The starting design is a helical minibinder of 92 residues, set against a capsid protein, or possibly one domain of it.

Target sequence: MAVSTIDTSFVEEFESGVHMAYQRMGSKLRNTVRNRSGVKNKTTFQKIGKGFATTKARHGSVAPMNLAHTNVNVTLEDYFAGEWVDDLDQLRINHDEMLIAQQSGAYALGRKTDELILNQMTTTTSAHDETSNGITIAWALGLMEAFGNNEVPDDGRRYVVVGWEQWSQLMSLDQFSRAEYVGTNDLPFPSGMTAKRWLGFMWFPHSGLTGMNGSGAAGTTHRECFAYHADAIAHAVGADVSSNMQYHNDKDSYFILNKMQQNSVLIDVEGVFECELKN

Starting binder: MDEETYEKFKKLVEDFSEEDKKKAIRLGRKMDKLLKQKGYSDEEIDRVLSELVELLRLKGEKQAEAFEQLIEKFPEKDREEIARLVINFLAQ

Here is the predicted structure of the unmutated complex.
């Protein structure tokens, strides 16, 4: 009888390390949006303060479905990240290998965090596309104008996340290439990321953006990019990461399953723009 | 949204104005992506997209009734997110 007898204190040490790594380095997007930690099951975010009443509205015989909510609820769900480890004893005695495994788990949970955030951004109805040409100065100025028309706060927390194709296009624009890189200490991202401030936005590349076809469907000729304000989109996480370790005879390896409660929500469609951009 | 689903959806909305057609296609892609994330099958998603197009053709009280009927078909845990996507689209 092969009973997997893994020391509870080791599992607790491992999962604590995953949790700490996630908070420090897991997600590229988490610190560019509203975020809340330690959420038990459900939490509520308020829409950014524009000071508008949605309508004095006409309540005819048909009631519109709550078209201008000021509060948005989010319920956390369990998300899992699994990894294989051939030699669990090496994890116990080699601190470098333990750190690498913990960081690997944190990156996987962070990729899920970014996926959740991006999928919520996709649900916006605001759009500012450039499907015929690469990025132009006119497009970028139009984006700035659109944020102004929606009265999105101009408080240094406007972001544009682009694909690497668009980053290359931006770097070919004289005005953007001369723009100041954000100093390492001012980045909301893990170290090693790059960003520039330009036209009141912080612009940065991300490899997880969806490929598009120019007409709103999946494809390879365009990229689903986003421009947003930090207060228009949110991510919530639970208090703890938990890990489970189990030996698998058919693989002669251990499987580590890391679990975290998290979820994202789009708060304000006027503060998040979907930008389908030609590659 | 894969090419097969896109072509089906394009056919469903081919009688819309060009502006409404683009908006409908965008909504369909967003619904497809949201439902895939939540684990729905392609067949379930195709049915939802067809019902969504029929909802877009309605106005007033009939549209509100169709909306409520659409949302009630989903598990309670998914209803709020799906409803918000449709409501935000209708409000634009």
């Amino acid at each position: 009888m092969a009973v997997s007898t893994i020391d509870t204190s080791f599992v607790e040490e491992f999962e604590s390390g995953v949790h700490m790594a996630y908070q420090r380095m897991g997600s590229k997007l988490r610190n560019t949006v509203r975020n809340r930690s330690g959420v038990k099951n459900k939490t509520t975010f308020q829409k950014i303060g524009k000071g508008f009443a949605t309508t004095k509205a006409r309540h005819g015989s048909v009631a519109p479905m709550n078209l201008a909510h000021t509060n948005v609820n989010v319920t956390l769900e369990d998300y899992f990240a699994g990894e294989w480890v051939d030699d669990l004893d090496q994890l116990r005695i080699n601190h470098d290998e333990m750190l690498i495994a913990q960081q690997s788990g944190a990156y996987a949970l962070g990729r899920k965090t970014d996926e959740l955030i991006l999928n919520q951004m996709t649900t916006t109805t605001s759009a500012h596309d450039e499907t015929s040409n690469g990025i132009t100065i006119a497009w970028a100025l139009g984006l700035m104008e659109a944020f102004g028309n929606n009265e999105v706060p101009d408080d240094g927390r406007r972001y544009v996340v682009v694909g690497w194709e668009q980053w290359s296009q931006l770097m070919s624009l004289d005005q953007f290439s001369r723009a100041e890189y954000v100093g390492t200490n001012d980045l909301p991202f893990p170290s090693g990321m790059t960003a520039k401030r330009w036209l009141g936005f912080m612009w940065f590349p991300h490899s997880g953006l969806t490929g598009m076809n120019g007409s709103g469907a999946a494809g390879t000729t365009h990229r689903e990019c986003f421009a947003y304000h930090a207060d228009a989109i949110a991510h919530a996480v639970g208090a703890d990461v938990s890990s489970n370790m189990q030996y698998h005879n058919d693989k002669d390896s251990y499987f580590i399953l890391n679990k975290m409660q998290q979820n994202s929500v789009l708060i304000d469609v006027e503060g998040v723009f979907e930008c389908e951009l030609k590659n | 949204m894969d090419e097969e689903t896109y072509e089906k959806f394009k056919k469903l909305v081919e009688d819309f104005s060009e502006e409404d057609k683009k908006k409908a296609i965008r909504l369909g892609r967003k619904m497809d992506k949201l439902l895939k994330q939540k684990g729905y099958s392609d067949e379930e998603i195709d049915r939802v997209l067809s019902e969504l197009v029929e909802l877009l053709r309605l106005k007033g009280e009939k549209q509100a009734e169709a909306f409520e009927q659409l949302i009630e078909k989903f598990p309670e845990k998914d209803r709020e997110e799906i409803a918000r996507l449709v409501i935000n689209f209708l409000a634009q």

All structures and effects described here are computed predictions, judged at the interface, and none is measured.

The binder presents mainly helices 2 and 5. On helix 2, K22, R26, R29, K30 and K33 form salt bridges with an acidic patch made of the target's D129, E224 and E274. Helix 5 makes largely nonpolar contacts, laying R84 against target V72, L85 against target T123, and I87 against target M65 and L67.

## Round 1

Together, E3L, L12M, Q37I and E81V are predicted to be advantageous. On helix 2, Q37 hydrogen-bonds to target N119, whereas I37 rests against target E115, L116 and N119. On helix 5, V81 gives up a hydrogen bond to target Q120, and binder positions 3 and 12 make no lasting contact. The broader packing of isoleucine may explain the gain, although its effect is not isolated. All four mutations are carried forward.

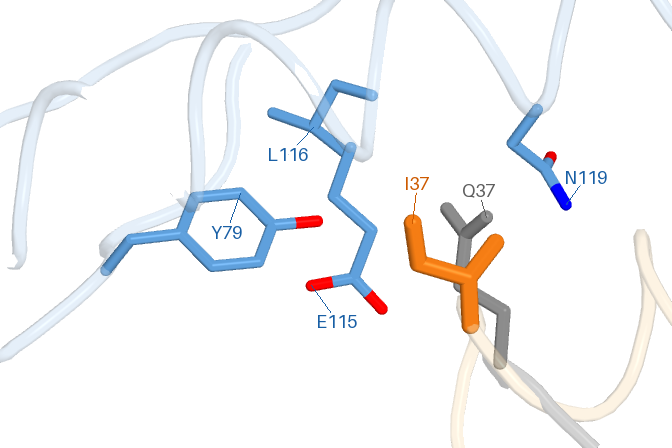
Q37I, with the old side chain gray, the new one orange, and target Y79, E115, L116 and N119 blue. Each close-up shows one of several predicted models, with close polar atoms joined by dashes; the description keeps to bonds found in a majority of the models.

## Round 2

With M1V, K30L, A64L and D78H, the design is far less likely to bind, by the model, and is dropped. No reliable placement emerges, so only the old contacts offer clues. Binder K30 pairs with target E274 and hydrogen-bonds to the backbone of target T122 and T124. Leucine can do neither, making K30L a likely contributor.

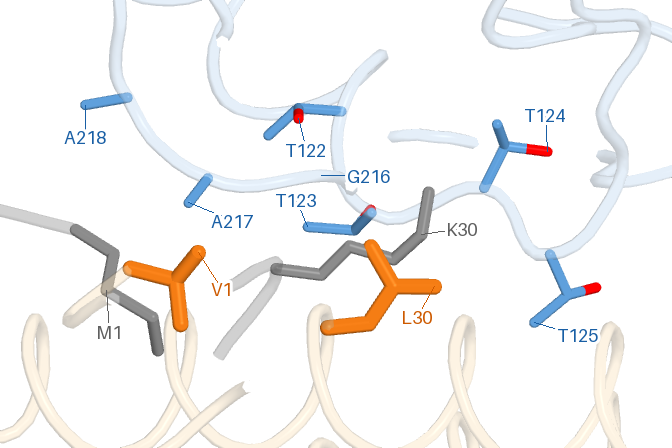
K30L and M1V, with target T122 to T125 and G216 to A218.

## Round 3

V13I is predicted to be harmless but brings no clear benefit, and it is not kept. Neither side chain at this helix 1 position holds contact with the target, though binder I25 now meets target G216.

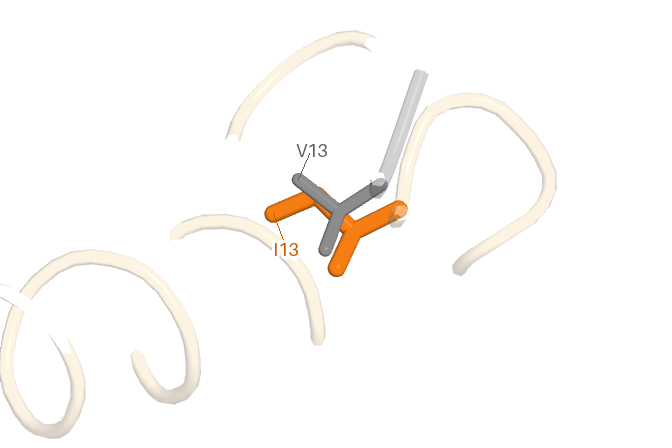
V13I, with no target residue near enough to draw.

## Round 4

The combination of K33N, E80S and L85N is predicted to be severely damaging. The model cannot seat it with confidence. In the best design so far, K33 reaches target E224, T122 and T210, and the shorter, neutral asparagine probably cannot replace it. The other mutations may also disturb helix 5 where it meets target N73 and T123.

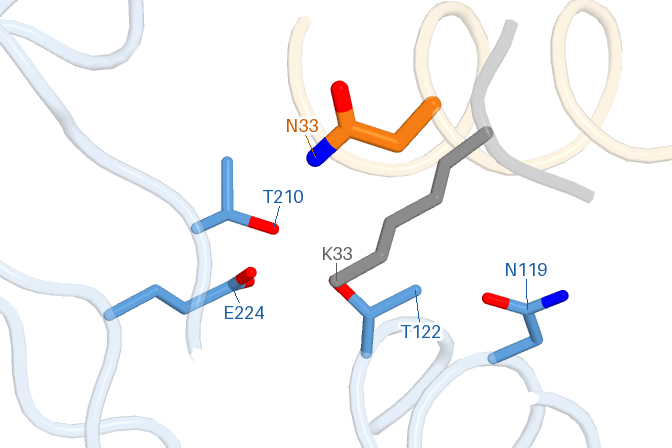
K33N, with target N119, T122, T210 and E224.

## Round 5

R29Q, L34A, R84K and N88Y make binding far less likely, by the model, and leave the binder's position uncertain. Glutamine lacks the charge that ties binder R29 to target E224 and E274, and alanine shortens the side chain lying against target T123. The helix 5 changes, beside target V72 and V269, could share the blame. None is retained.

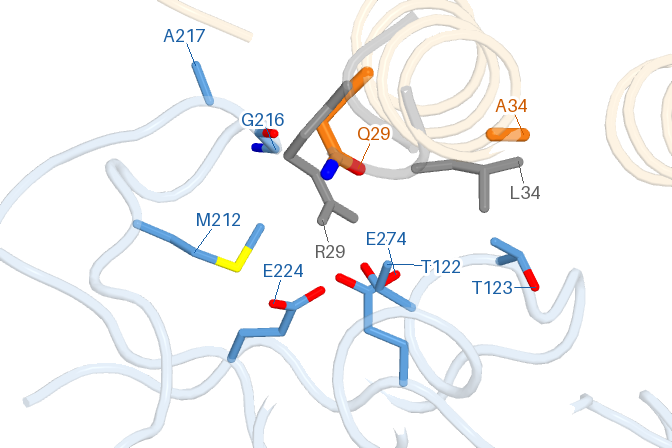
R29Q and L34A, with target residues including T123, M212, E224 and E274.

## Round 6

K30S, K33L and L34N are predicted to be very harmful as a set and are discarded. The model finds no convincing complex. Both binder lysines form salt bridges, K30 to target E274 and K33 to target E224, so lost charge pairing along helix 2 is a plausible cause.

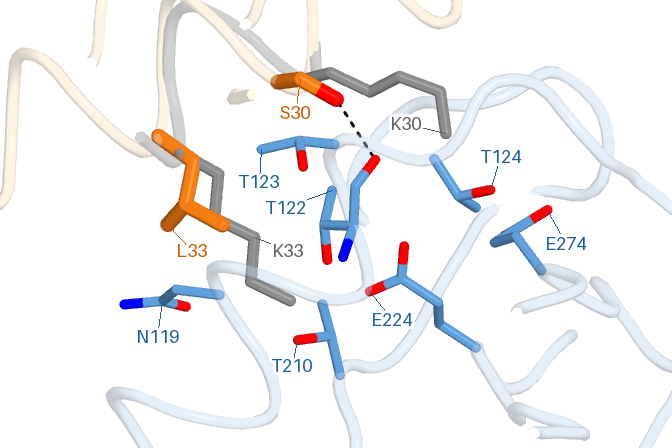
K33L and K30S, with target residues including T122, T210, E224 and E274.

## Round 7

A variant carrying K33R, E76P, K77E and I87L is less likely to bind, by the model, than the best design so far. Arginine preserves the salt bridge to target E224, but nearby binder I37 loses touch with target E115 and L116. On helix 5, reversing the charge of K77 removes its salt bridge to the target's E77, and L87 does not maintain the contacts with target M65 and L67. Any of these losses could matter.

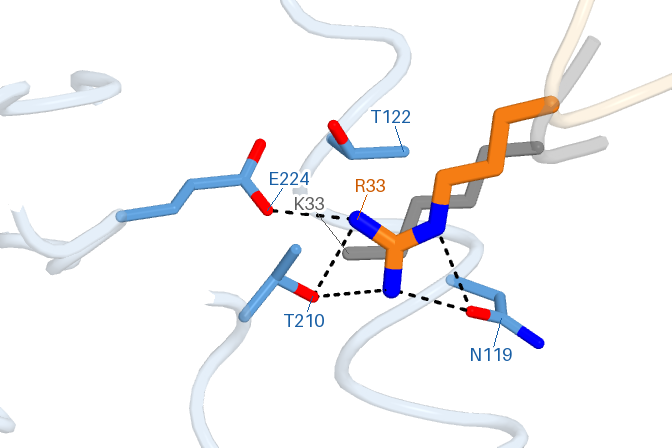
K33R, with target N119, T122, T210 and E224.

## Round 8

R26K, R29W and A64L are together predicted to be damaging and are not adopted. Binder W29 spreads over target T210, M212, A217 and A218 but cannot form arginine's salt bridges. Binder K26 still pairs with target E274 but loses target D129, and the whole binder shifts. Added surface contact seems a poor trade for charge here.

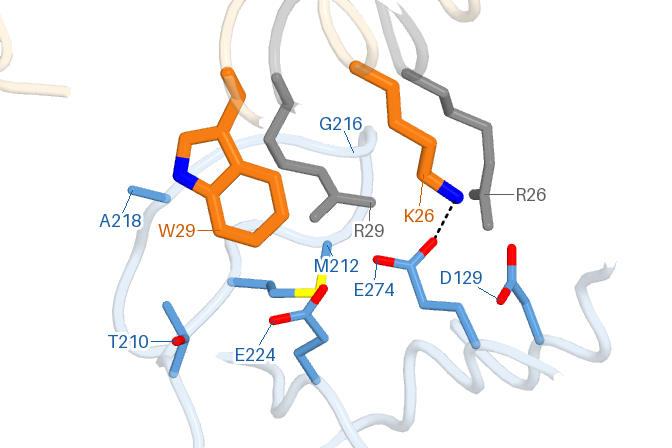
R29W and R26K, with target residues including D129, M212, E224 and E274.

## Round 9

I37L is predicted to be tolerated, with little change either way. Leucine still lies against target E115 and N119, though no longer L116, suggesting that this site accepts either aliphatic shape. The binder keeps I37.

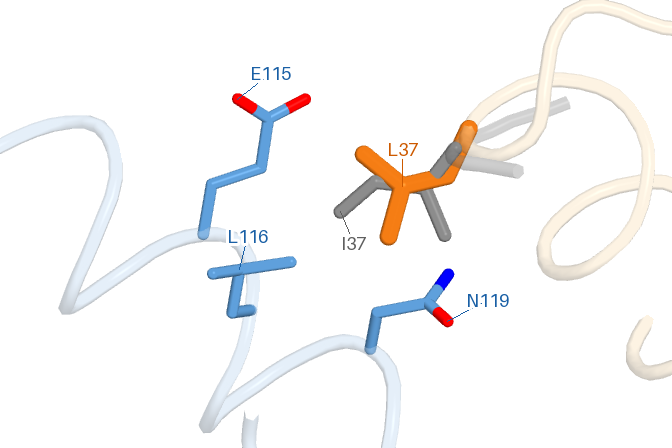
I37L, with target E115, L116 and N119.

## Round 10

F16Y makes the design far more likely to bind, by the model, and is carried forward. This loop residue has no persistent target contact before or after. Elsewhere, binder K22 gains a salt bridge to target D129 and binder I25 meets target A217, while binder R29 loses its hold on target G216. The added hydroxyl may alter how helix 2 sits, but the contacts do not establish why the gain is so large.

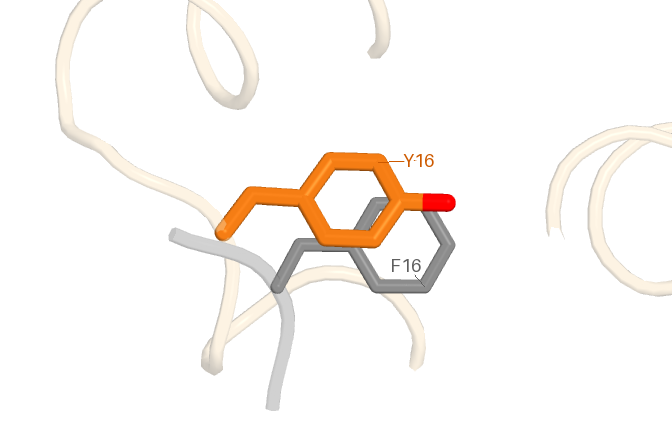
F16Y, with no target residue close enough to show.

## Round 11

The prediction for L34S, K38H, R84L and L85Q is that they are highly damaging, and they are set aside. No dependable arrangement is found. Histidine is unlikely to sustain the salt bridge from binder K38 to target E77, and leucine's side chain cannot replace R84 in hydrogen bonding to the backbone of target L266. Making the binder's L34 and L85 polar may add to the cost.

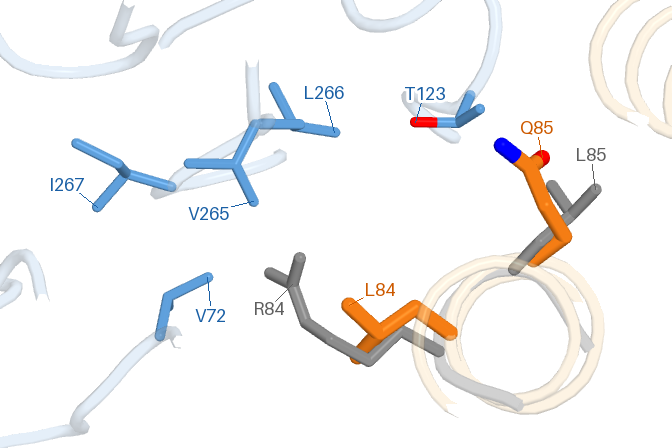
R84L and L85Q overlaid on the earlier design's pose, with target V72, T123 and V265 to I267.

## Round 12

D2S, K21Q and R47E are predicted to be helpful, giving a new best design so far. None of these positions steadily touches the target. Binder R26 newly rests against target G216, and binder R29 hydrogen-bonds to the backbone of target G211. The benefit appears indirect and cannot be assigned to one mutation.

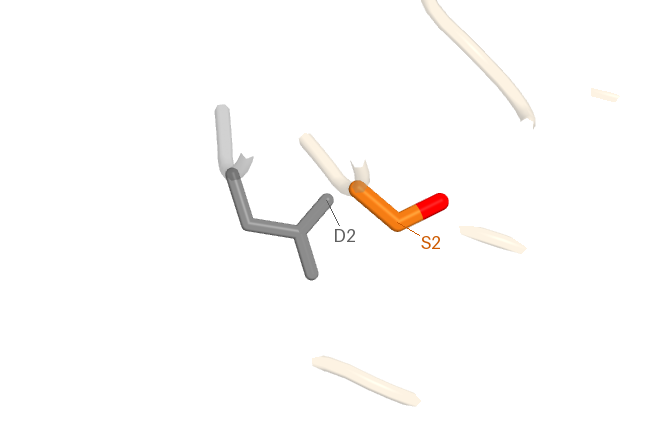
D2S, with no target residue within drawing range.

## Round 13

R26Y alone is predicted to be very harmful and is rejected. The binder no longer has a well-defined seat. Its R26 forms salt bridges with target D129, E274 and E276, a cluster that a neutral aromatic ring presumably cannot satisfy.

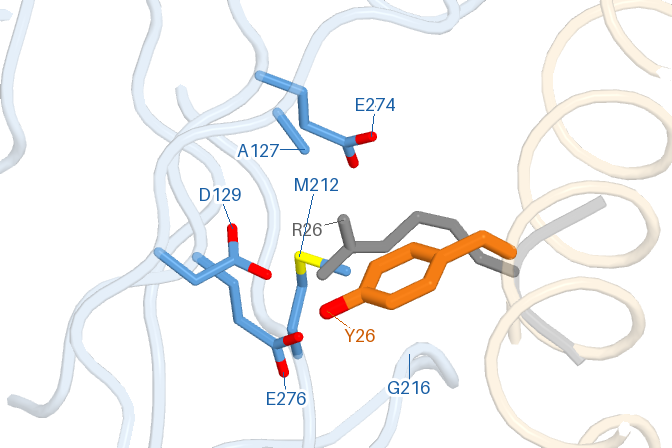
R26Y overlaid on the earlier design's pose, with target residues including D129, E274 and E276.

## Round 14

With E80H, binding is about as likely as before, by the model. On helix 5, glutamate hydrogen-bonds to target N73, while histidine leans on that residue and bonds to its backbone. The exchange appears even, and binder E80 stays.

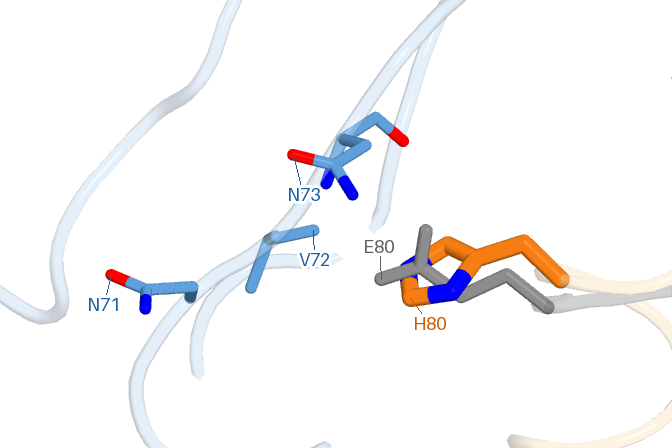
E80H, with target N71, V72 and N73.

## Round 15

K30H, D78G, R84V and L85V leave the design far less likely to bind, by the model, and without a trustworthy placement. D78G removes a negative charge near target E77, but glycine may weaken helix 5. Any relief is probably outweighed by replacing binder K30 and R84, whose long side chains reach target E274 and the L266 backbone, respectively. The set is not kept.

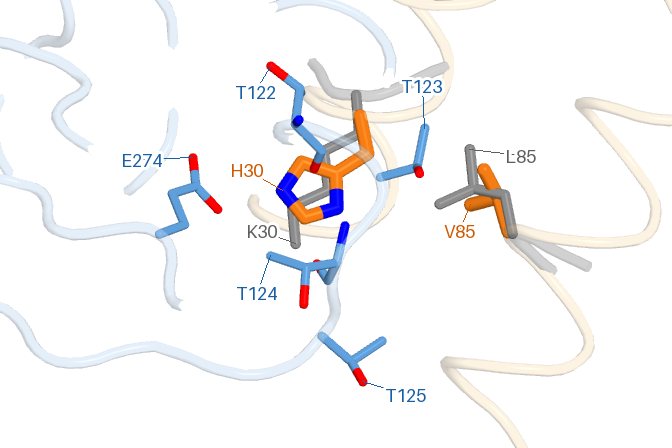
K30H and L85V overlaid on the earlier design's pose, with target T122 to T125 and E274.

## What the target favors

The best design overall comes from round 12 and carries D2S, E3L, L12M, F16Y, K21Q, Q37I, R47E and E81V. By the model, it is far more likely to bind than the starting design, and its interface is predicted with confidence.

Final binder: MSLETYEKFKKMVEDYSEEDQKKAIRLGRKMDKLLKIKGYSDEEIDEVLSELVELLRLKGEKQAEAFEQLIEKFPEKDREVIARLVINFLAQ

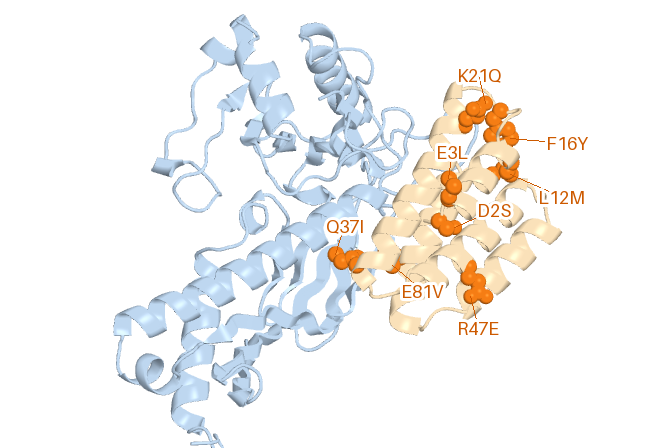
The final complex, with the target pale blue, the binder pale orange and the side chains that differ from the start as orange spheres.

The predictions favor long, positively charged side chains at binder positions 22, 26, 29, 30 and 33, facing target D129, E224, E274 and E276. The evidence is cleanest for R26, since R29, K30 and K33 change only alongside other residues and K22 is never mutated. Beside this charged face, the favored design has leucines at 34 and 85 against target T123, and position 37 accepts isoleucine or leucine near target E115 and N119. Binder K38 and K77 pair with target E77, binder R84 reaches the target backbone, and either glutamate or histidine at 80 serves target N73.

The predictions argue against exchanging the basic interface residues for aromatic, aliphatic or short polar ones and, less directly, against shrinking the interface leucines or making them polar. They also favor keeping Y16, which shows that a residue outside the contact surface can strongly affect predicted binding.